Researcher: The binder covers a patch of loops and short helices on a bacterial xylose isomerase-like TIM barrel domain-containing protein.

The target sequence is MIKLGICNEMFQGWNIGEVFRFAGSLGYDGVEVAPFTLADSVEEISQERRKEIRAEAEDAGVEVVGLHWLFVKPEGLHLNHPDDKIRNRTRDYLLRLIDFCGDLGGRTMVVGSPKQRNILEGQTYRDTYMRTLEVLRSVLPEAEARGVVLCLEALDPHQTNFLTDTEEAMRLVRDLDHPNLRTMVDIRSAWFGEKEEVPEVIRRVGPYISHVHANDANRLGPGMGQVDFGPIAEALREVGYEGYVSVEVFDFSPGPEKIARRSLEYLRRFF

The starting design, a 69-residue helical minibinder, is MDDDDDLTEAEARYRFAARELKDRILNGPYGMAELLDLADDYIEAYAAVFGDDGSQAISFFESLLQQRQ

Predicted starting complex, target first:
């Protein structure tokens, strides 16, 4: 059964416990966490605080879905940087994030962060691809040990020049051939970036989808724009998807409570 | 027609232009005149939706060329 989640970064000024309680009170199944909302580095978050966060989610009746926005902080991270020091620091931090995700009981990590994965000036697609592949390969044993799936997020061409559709993301997934590396669908990104309509994308890559970010073409919550989630939900069911559909928005202007309520109401029509 | 209808049409044009450019560069043979026409259509459609300096549009175009090679 598909579960509904919500990403926490739209709740600006709220501590994570408040987000858990609010999301649970509305009927969300889980909360997906952007680490930068908790600390500059997850290394600053003690084991005792991690247990407290997990307990707060349990008390609120929600799961911690996992993590997204992995590399926006600390500053200076880049997944495929030509400088080995920067790339190794990013790899090491990804290991810390995998441990953090596992400590919170999360199972999903969205590998997005377009600015921290772009093809840098002077670099080639091939070198960018190979560096990304090697970093991912190096962390997959830890992902497996912690029961965490890394989900490569294809992002539309306005956001990035690397992994701009699911065909690109799937090249890495197939090359590494590891159960803890999968792809995902961000609905807005697929709407703008894919060569097919979103339901057809889902049907094509369905066996490899381990996460879904739900948003609308206008950067608001699902149902607040023109994207019809009916056919999307049908395609997800057809491929046997049983993961999360997690609300992630980029325009917070209506306010987090309104977005959360409207998004849940809309999504429950289909899920 | 109101502003929302104009943006929806601009988004549809962007989606079409992006798909045509990507498909032709990655999958088909192309001539320089055809490529330049597709790139012009893409850049125009991109600007209508996003309204920024277009550097990301150029960067995407370059990425596609490198993927083919």
């Amino acid at each position: 059964m598909i579960k509904l989640g919500i990403c926490n970064e739209m709740f600006q000024g709220w501590n994570i416990g408040e987000v858990f309680r609010f999301a649970g009170s509305l009927g969300y199944d889980g909360v997906e966490v952007a680490p930068f909302t908790l600390a500059d580095s997850v290394e600053e978050i003690s084991q005792e605080r991690r247990k407290e966060i997990r307990a707060e989610a349990e008390d609120a009746g929600v799961e911690v879905v996992g993590l997204h926005w992995l590399f926006v902080k600390p500053e200076g991270l880049h997944l495929n940087h030509p400088d080995d020091k920067i790339r190794n620091r990013t790899r090491d931090y990804l290991l810390r994030l995998i441990d953090f995700c596992g400590d919170l009981g999360g199972r999903t990590m969205v590998v997005g962060s377009p600015k921290q994965r772009n093809i840098l000036e002077g670099q080639t697609y091939r070198d960018t691809y190979m560096r990304t592949l090697e970093v991912l390969r190096s962390v997959l044993p830890e992902a497996e040990a912690r029961g965490v799936v890394l989900c490569l997020e294809a992002l539309d061409p306005h956001q990035t020049n690397f992994l701009t559709d699911t065909e690109e993301a799937m090249r890495l997934v197939r090359d590494l051939d590891h159960p803890n590396l999968r792809t995902m669908v961000d609905i807005r990104s697929a709407w703008f970036g894919e060569k097919e309509e979103v339901p057809e994308v889902i049907r094509r890559v369905g066996p490899y989808i381990s996460h879904v970010h739900a948003n609308d073409a206008n950067r608001l919550g699902p149902g607040m724009g023109q994207v019809d989630f009916g056919p999307i939900a049908e395609a997800l069911r057809e491929v046997g998807y049983e993961g999360y559909v997690s609300v992630e928005v980029f325009d917070f202007s209506p306010g987090p409570e309104k977005i959360a309520r409207r998004s849940l109401e809309y999504l429950r029509r289909f899920f | 027609m109101d502003d929302d209808d104009d943006l929806t049409e601009a988004e549809a044009r962007y989606r079409f232009a992006a798909r045509e450019l990507k498909d032709r560069i990655l999958n088909g043979p192309y001539g320089m005149a055809e490529l330049l026409d597709l790139a012009d259509d893409y850049i125009e459609a991109y600007a209508a939706v996003f309204g920024d300096d277009g550097s990301q549009a150029i960067s995407f175009f370059e990425s596609l060329l490198q993927q083919r090679q």

How do they meet?

Modeller: Binder helix 1 lies against target Trp191 through Glu197, helix 2 meets His158, and helix 3 runs from Pro157 toward Tyr125. Residues numbered above 100 are the target's, and the rest the binder's. All structures and binding outcomes here are computed, with no experiment behind them.

Researcher: Take Phe60Tyr with Gln67Arg, in helix 3. Phe60 rests on Pro157 and Thr164; Gln67 lies against Tyr125 and Glu168 and hydrogen-bonds to Arg171.

Modeller: This variant is a better predicted binder and becomes the template, the design to beat. Tyr60 keeps the same partners. Arg67 trades the Arg171 bond for salt bridges to Asp165 and Glu168. Positive charge plausibly suits that acidic spot, though neither substitution is isolated.

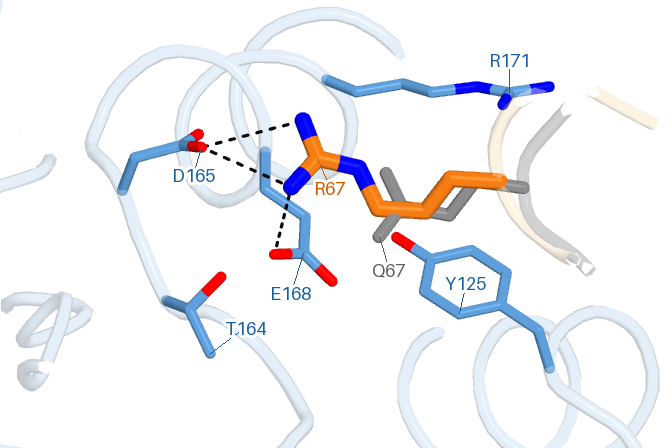
Gln67Arg near Tyr125, Asp165 and Glu168, with the old side chain gray, the new one orange and target residues blue. In every panel, a dashed line is a polar contact in that particular model; the text follows the consensus of the predictions, so the two can differ.

Researcher: What about Tyr46Trp and Arg67Leu? Tyr46, in helix 2, touches His158, and Arg67 holds those salt bridges.

Modeller: The score is about level, so the template stays. Trp46 adds Pro157, while Leu67 keeps its packing without the bridges, and Gln56 loses backbone hydrogen bonds. Either gains offset losses or the bridges matter little.

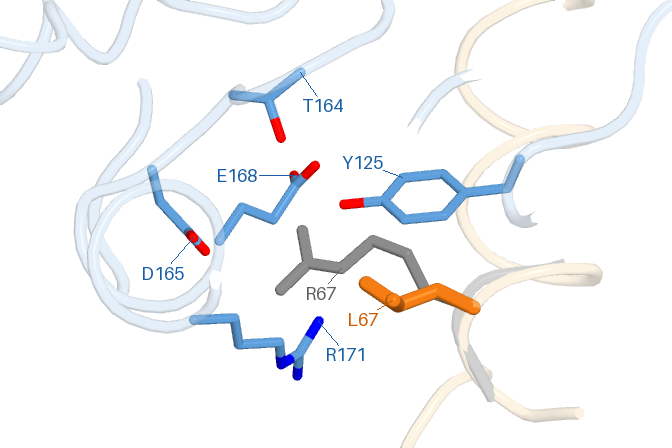
Arg67Leu beside target Tyr125, Asp165 and Glu168.

Researcher: And Tyr46Phe with Phe50Pro? Both old rings contact His158, and Phe50 also reaches Phe192.

Modeller: That is far inferior by the score. Phe46 still meets His158, but Pro50 only grazes it and leaves Phe192. Losing a ring between two target aromatics probably hurts, and proline may strain helix 2.

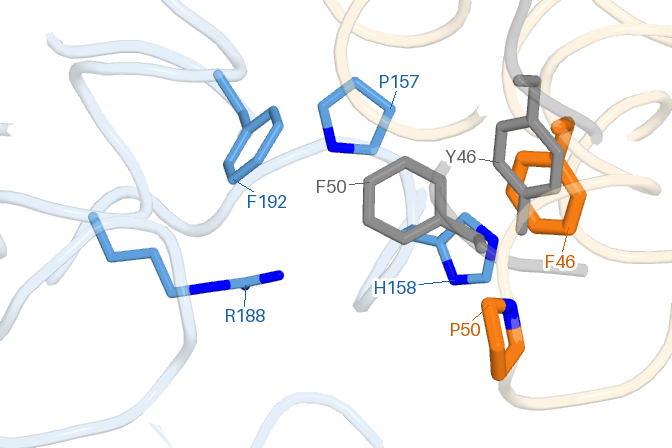
Tyr46Phe and Phe50Pro near target His158 and Phe192.

Researcher: Consider Tyr14Trp, Arg15Lys, Phe50Tyr and Tyr60Ile. Tyr14 and Phe50 touch Phe192, and Tyr60 covers Pro157. Arg15 lies on Trp191 and Phe192, bonds to the Trp191 backbone and pairs with Glu197.

Modeller: The result is a far poorer predicted binder, with no reliable placement on the target. Lysine keeps the charge but lacks arginine's flat, multiply bonding tip, one possible cause among several.

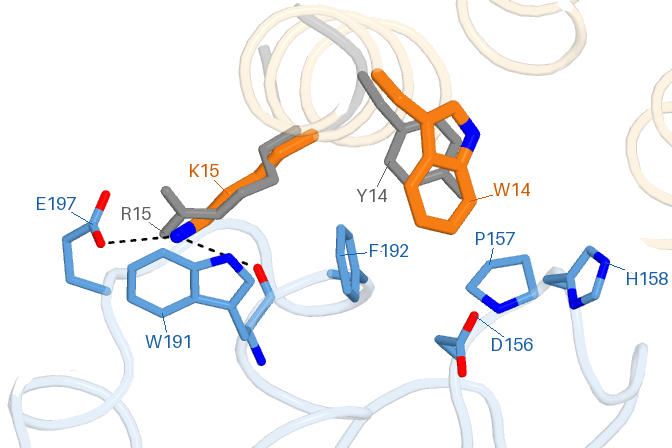
Arg15Lys and Tyr14Trp by target Trp191, Phe192 and Glu197.

Researcher: How do Glu11Asp and Tyr14Phe fare? Both original residues lean on Phe192, and Glu11 hydrogen-bonds to Gln226.

Modeller: By the score, the pair is far inferior. Both still touch Phe192, but the Gln226 bond disappears, as does the one from Ser59 to Asn161. Aspartate may be too short, though these modest changes hardly explain so large a drop.

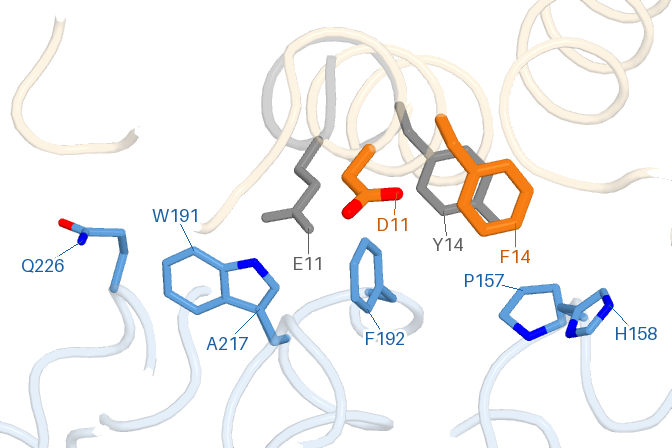
Glu11Asp and Tyr14Phe near target Phe192 and Gln226.

Researcher: Take Glu11Leu, Ala18Leu, Arg19Val and Gln56Arg. Glu11 bonds to Gln226, and Ala18 brushes Phe192. Arg19 pairs with Glu197 and bonds to the Glu194 and Glu196 backbone, as Gln56 does to that of Pro157 and Thr160.

Modeller: They give a poorer predicted binder. Leu18 reaches Gly193 and Arg56 bonds to the His158 backbone, but Leu11 keeps only Phe192 and Val19 only Lys195. The lost polar bonds likely outweigh the gains.

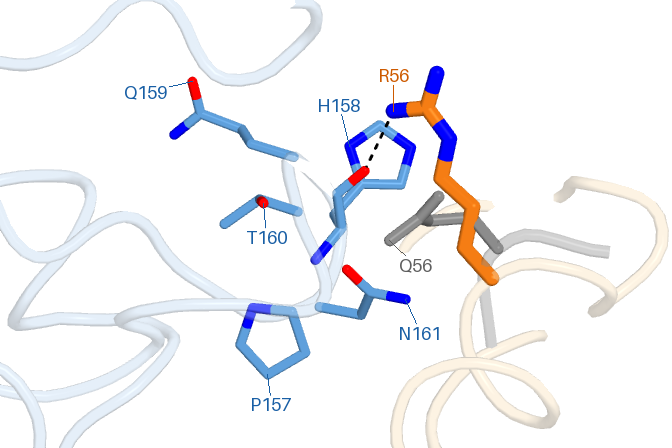
Gln56Arg along the target loop from Pro157 to Asn161.

Researcher: What of Arg15Phe and Tyr60Val? Arg15 engages Trp191, Phe192 and Glu197, and Tyr60 sits on Pro157 and Thr164.

Modeller: This variant is far inferior by the score, and its position is uncertain. Phenylalanine cannot supply arginine's hydrogen bond or charge, and valine offers less surface than tyrosine, so both ends of the interface may suffer.

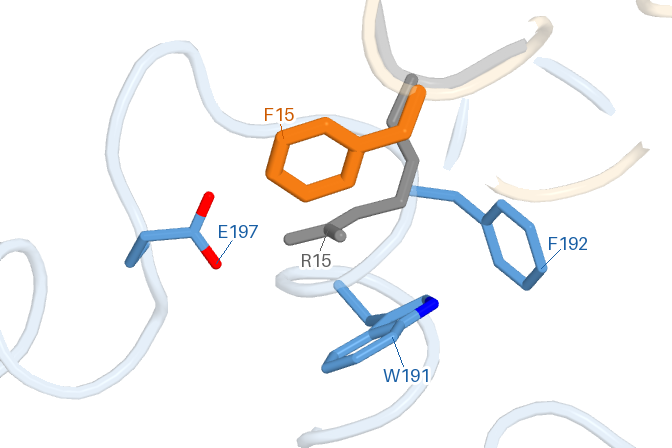
Arg15Phe overlaid on the template's pose, near target Trp191, Phe192 and Glu197.

Researcher: Suppose Glu11Gln, Arg19Trp, Phe50Tyr and Ser59Asp come together. The old residues meet Gln226, the Glu194–Glu197 loop, His158 and Asn161, respectively.

Modeller: A far poorer predicted binder results, with no trustworthy docking. Tryptophan cannot form the Glu197 salt bridge, and Asp59 adds negative charge facing an acidic surface, but the cause is unresolved.

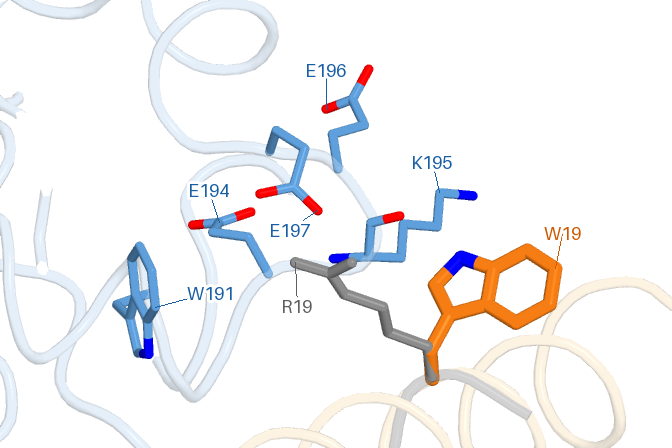
Arg19Trp beside target Glu194, Lys195, Glu196 and Glu197.

Researcher: And Thr8Lys, Arg15Met, Gln56Ala and Tyr60Gln? Thr8 skims Gln226, Arg15 grips Trp191 and Glu197, and Gln56 and Tyr60 both meet Pro157.

Modeller: The score marks this as far inferior, and no dependable arrangement emerges. Met15 and Ala56 lack their predecessors' hydrogen-bonding groups, which may matter. However, every Arg15 substitution so far accompanies one at Tyr60, so their effects are entangled.

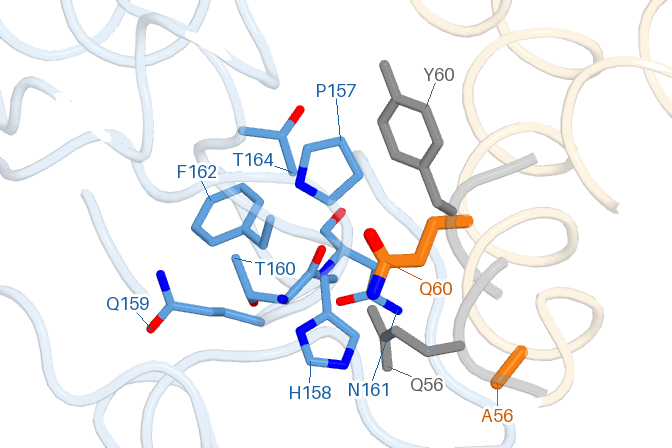
Tyr60Gln and Gln56Ala overlaid on the template's pose, near target Pro157, Thr160 and Thr164.

Researcher: How about Glu11Tyr, Tyr46Gln, Tyr60Phe and Arg67Ile? The outgoing residues contact Phe192 and Gln226, His158, Pro157, and the Asp165–Glu168 pair, in that order.

Modeller: Together they make a poorer predicted binder. Tyr11 spreads onto Trp191 and Ala217 but loses the Gln226 hydrogen bond. Gln46 and Phe60 keep their partners, and Ile67 has no salt bridges. Broader packing apparently fails to repay the polar losses.

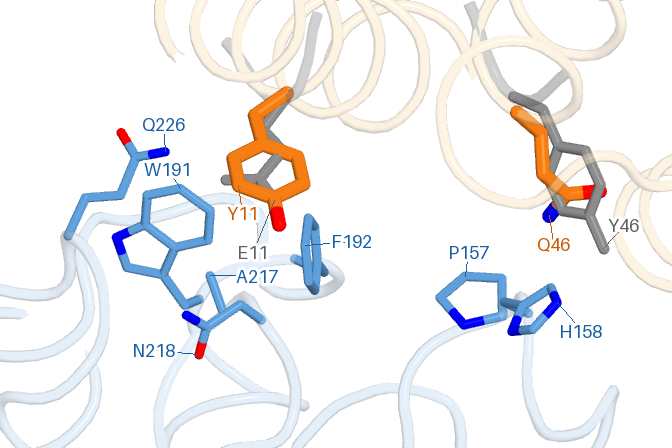
Glu11Tyr and Tyr46Gln with target His158, Trp191, Phe192 and Gln226.

Researcher: Consider Glu11Gln, Phe50Met, Tyr60Ser and Arg67Asn. Glu11 and Phe50 flank Phe192, Tyr60 covers Pro157 and Thr164, and Arg67 pairs with Asp165 and Glu168.

Modeller: That combination is far inferior by the score and cannot be placed with confidence. Removing rings and charges across all three helices probably leaves too little to hold it.

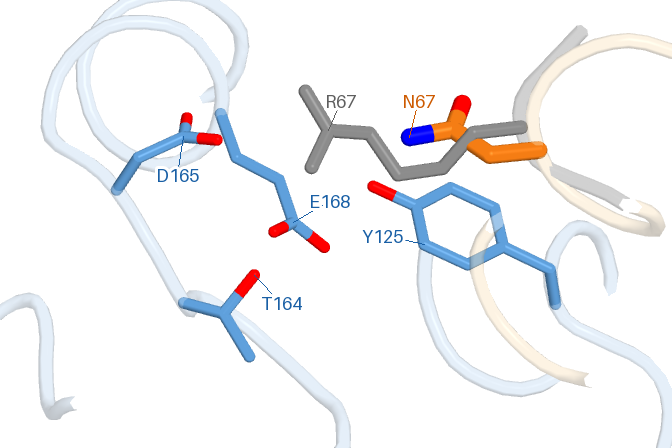
Arg67Asn overlaid on the template's pose, near target Tyr125, Asp165 and Glu168.

Researcher: What happens with Thr8Gln and Ala18Met, in helix 1? Thr8 scarcely reaches Gln226, and Ala18 scarcely reaches Phe192.

Modeller: The variant is superior by the score and becomes the template. Gln8 settles against Gln226 and Met18 against Gly193, where the absent side chain leaves room. Longer residues seem to fill gaps while sparing existing bonds. Leu18 also reaches Gly193, but its variant sacrifices such bonds.

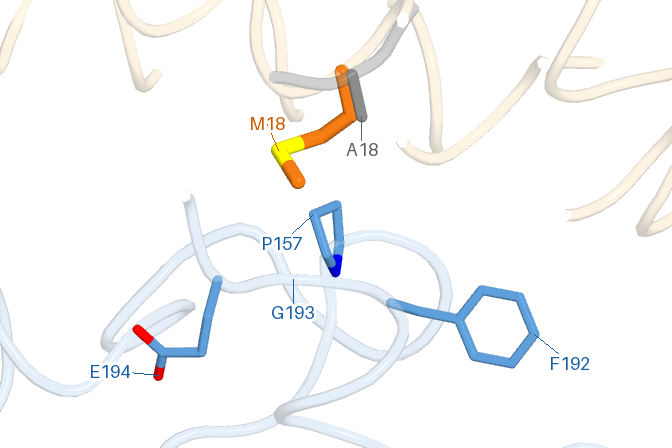
Ala18Met near target Phe192 and Gly193.

Researcher: And Asp4Glu with Leu7Arg? Neither old residue has a lasting target contact.

Modeller: Predicted binding is essentially unchanged, and the template stands. The new side chains also stay clear of the target, which probably explains it.

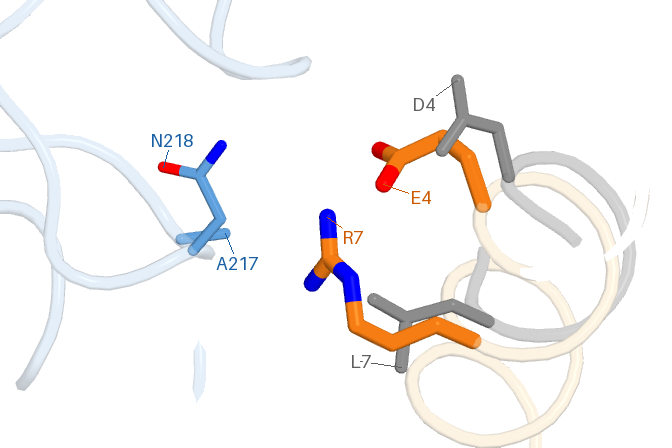
Leu7Arg and Asp4Glu, with target Ala217 and Asn218.

Researcher: Take Val49Ile and Tyr60Ser. Val49 lightly touches Phe192, while Tyr60 spans Pro157 and Thr164.

Modeller: This is a poorer predicted binder. Ile49 packs against Phe192, but Arg15 loses that contact, and Ser60 keeps only Pro157. Serine probably covers too little. The complex still forms in the model, so losing this ring need not abolish docking.

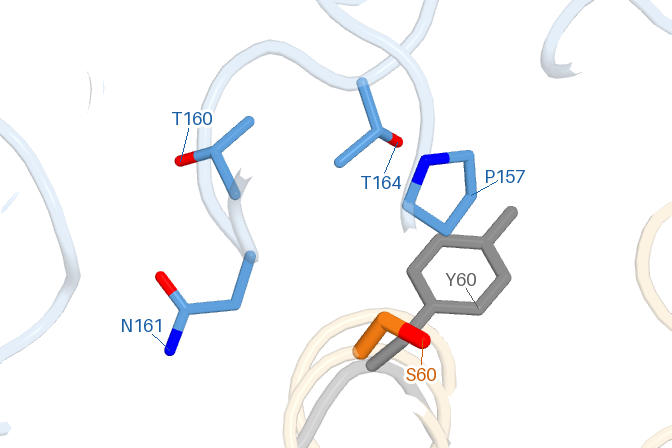
Tyr60Ser near target Pro157 and Thr164.

Researcher: What about Asp5Ala, Asp6Glu, Ala17Ile and Tyr46Met? Of the old residues, only Tyr46 steadily touches the target, at His158.

Modeller: These yield a better predicted binder, the new template. Met46 contacts both Pro157 and His158, although Asp52 loses its hydrogen bond to His158. Flexible methionine may fit well, but Trp46 reaches the same pair in a variant with no net gain. The other substitutions stay off the interface and could help the binder's own fold.

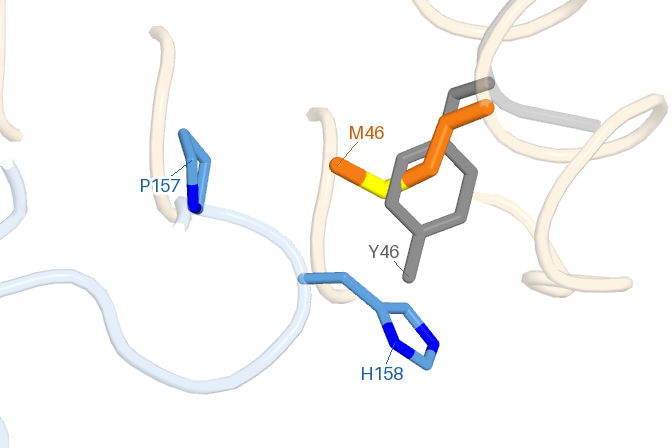
Tyr46Met against target Pro157 and His158.

Researcher: And Ser59Tyr with Ser63Tyr? Ser59 hydrogen-bonds to Asn161, and Ser63 to its backbone.

Modeller: By the score this is far inferior. Tyr63 gains Tyr125 and a hydrogen bond to Glu168, but both Asn161 bonds vanish and Met46 slips off Pro157. Bulky rings probably keep helix 3 from sitting close.

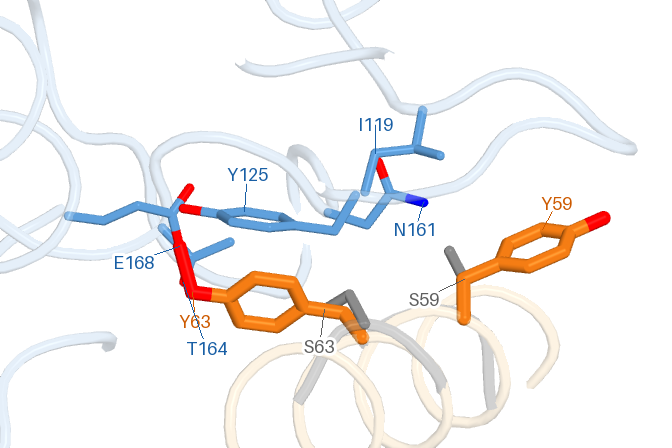
Ser63Tyr and Ser59Tyr near target Tyr125, Asn161 and Glu168.

Researcher: Which design comes out best?

Modeller: The template carrying Asp5Ala, Asp6Glu, Thr8Gln, Ala17Ile, Ala18Met, Tyr46Met, Phe60Tyr and Gln67Arg. It is a far better predicted binder than the start, with a confidently modelled interface.

Its sequence is MDDDAELQEAEARYRFIMRELKDRILNGPYGMAELLDLADDYIEAMAAVFGDDGSQAISYFESLLQRRQ

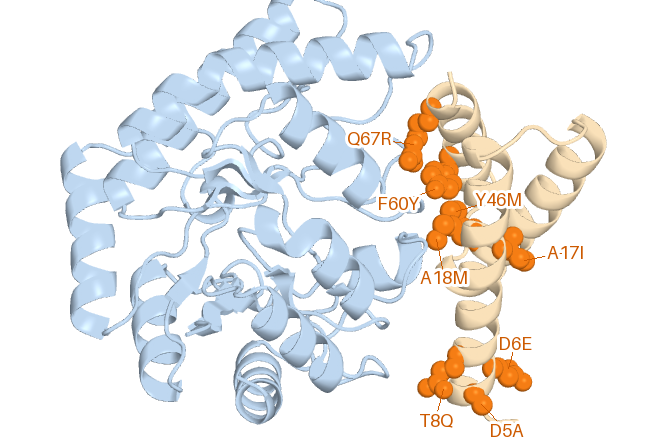
The final complex, with the target pale blue, the binder pale orange and side chains differing from the start as orange spheres.

Researcher: So what does this target want from a binder?

Modeller: The predictions favor arginines at binder positions 15 and 19 for Glu197 and the nearby backbone, and Glu11 for Gln226. They favor rings at 14 and 50 against Phe192, a ring at 60 over Pro157 and Thr164, Gln56 bonding to the loop around His158, and small serines at 59 and 63 beside Asn161. Gln8, Met18 and Met46 appear to fill gaps, and Arg67 suits Asp165 and Glu168, though it may be replaceable. They disfavor proline at 50, bulk beside Asn161, smaller residues at 60 and exchanging helix 1's polar bonds for hydrophobic contact. Since substitutions always come in groups, each preference remains an inference.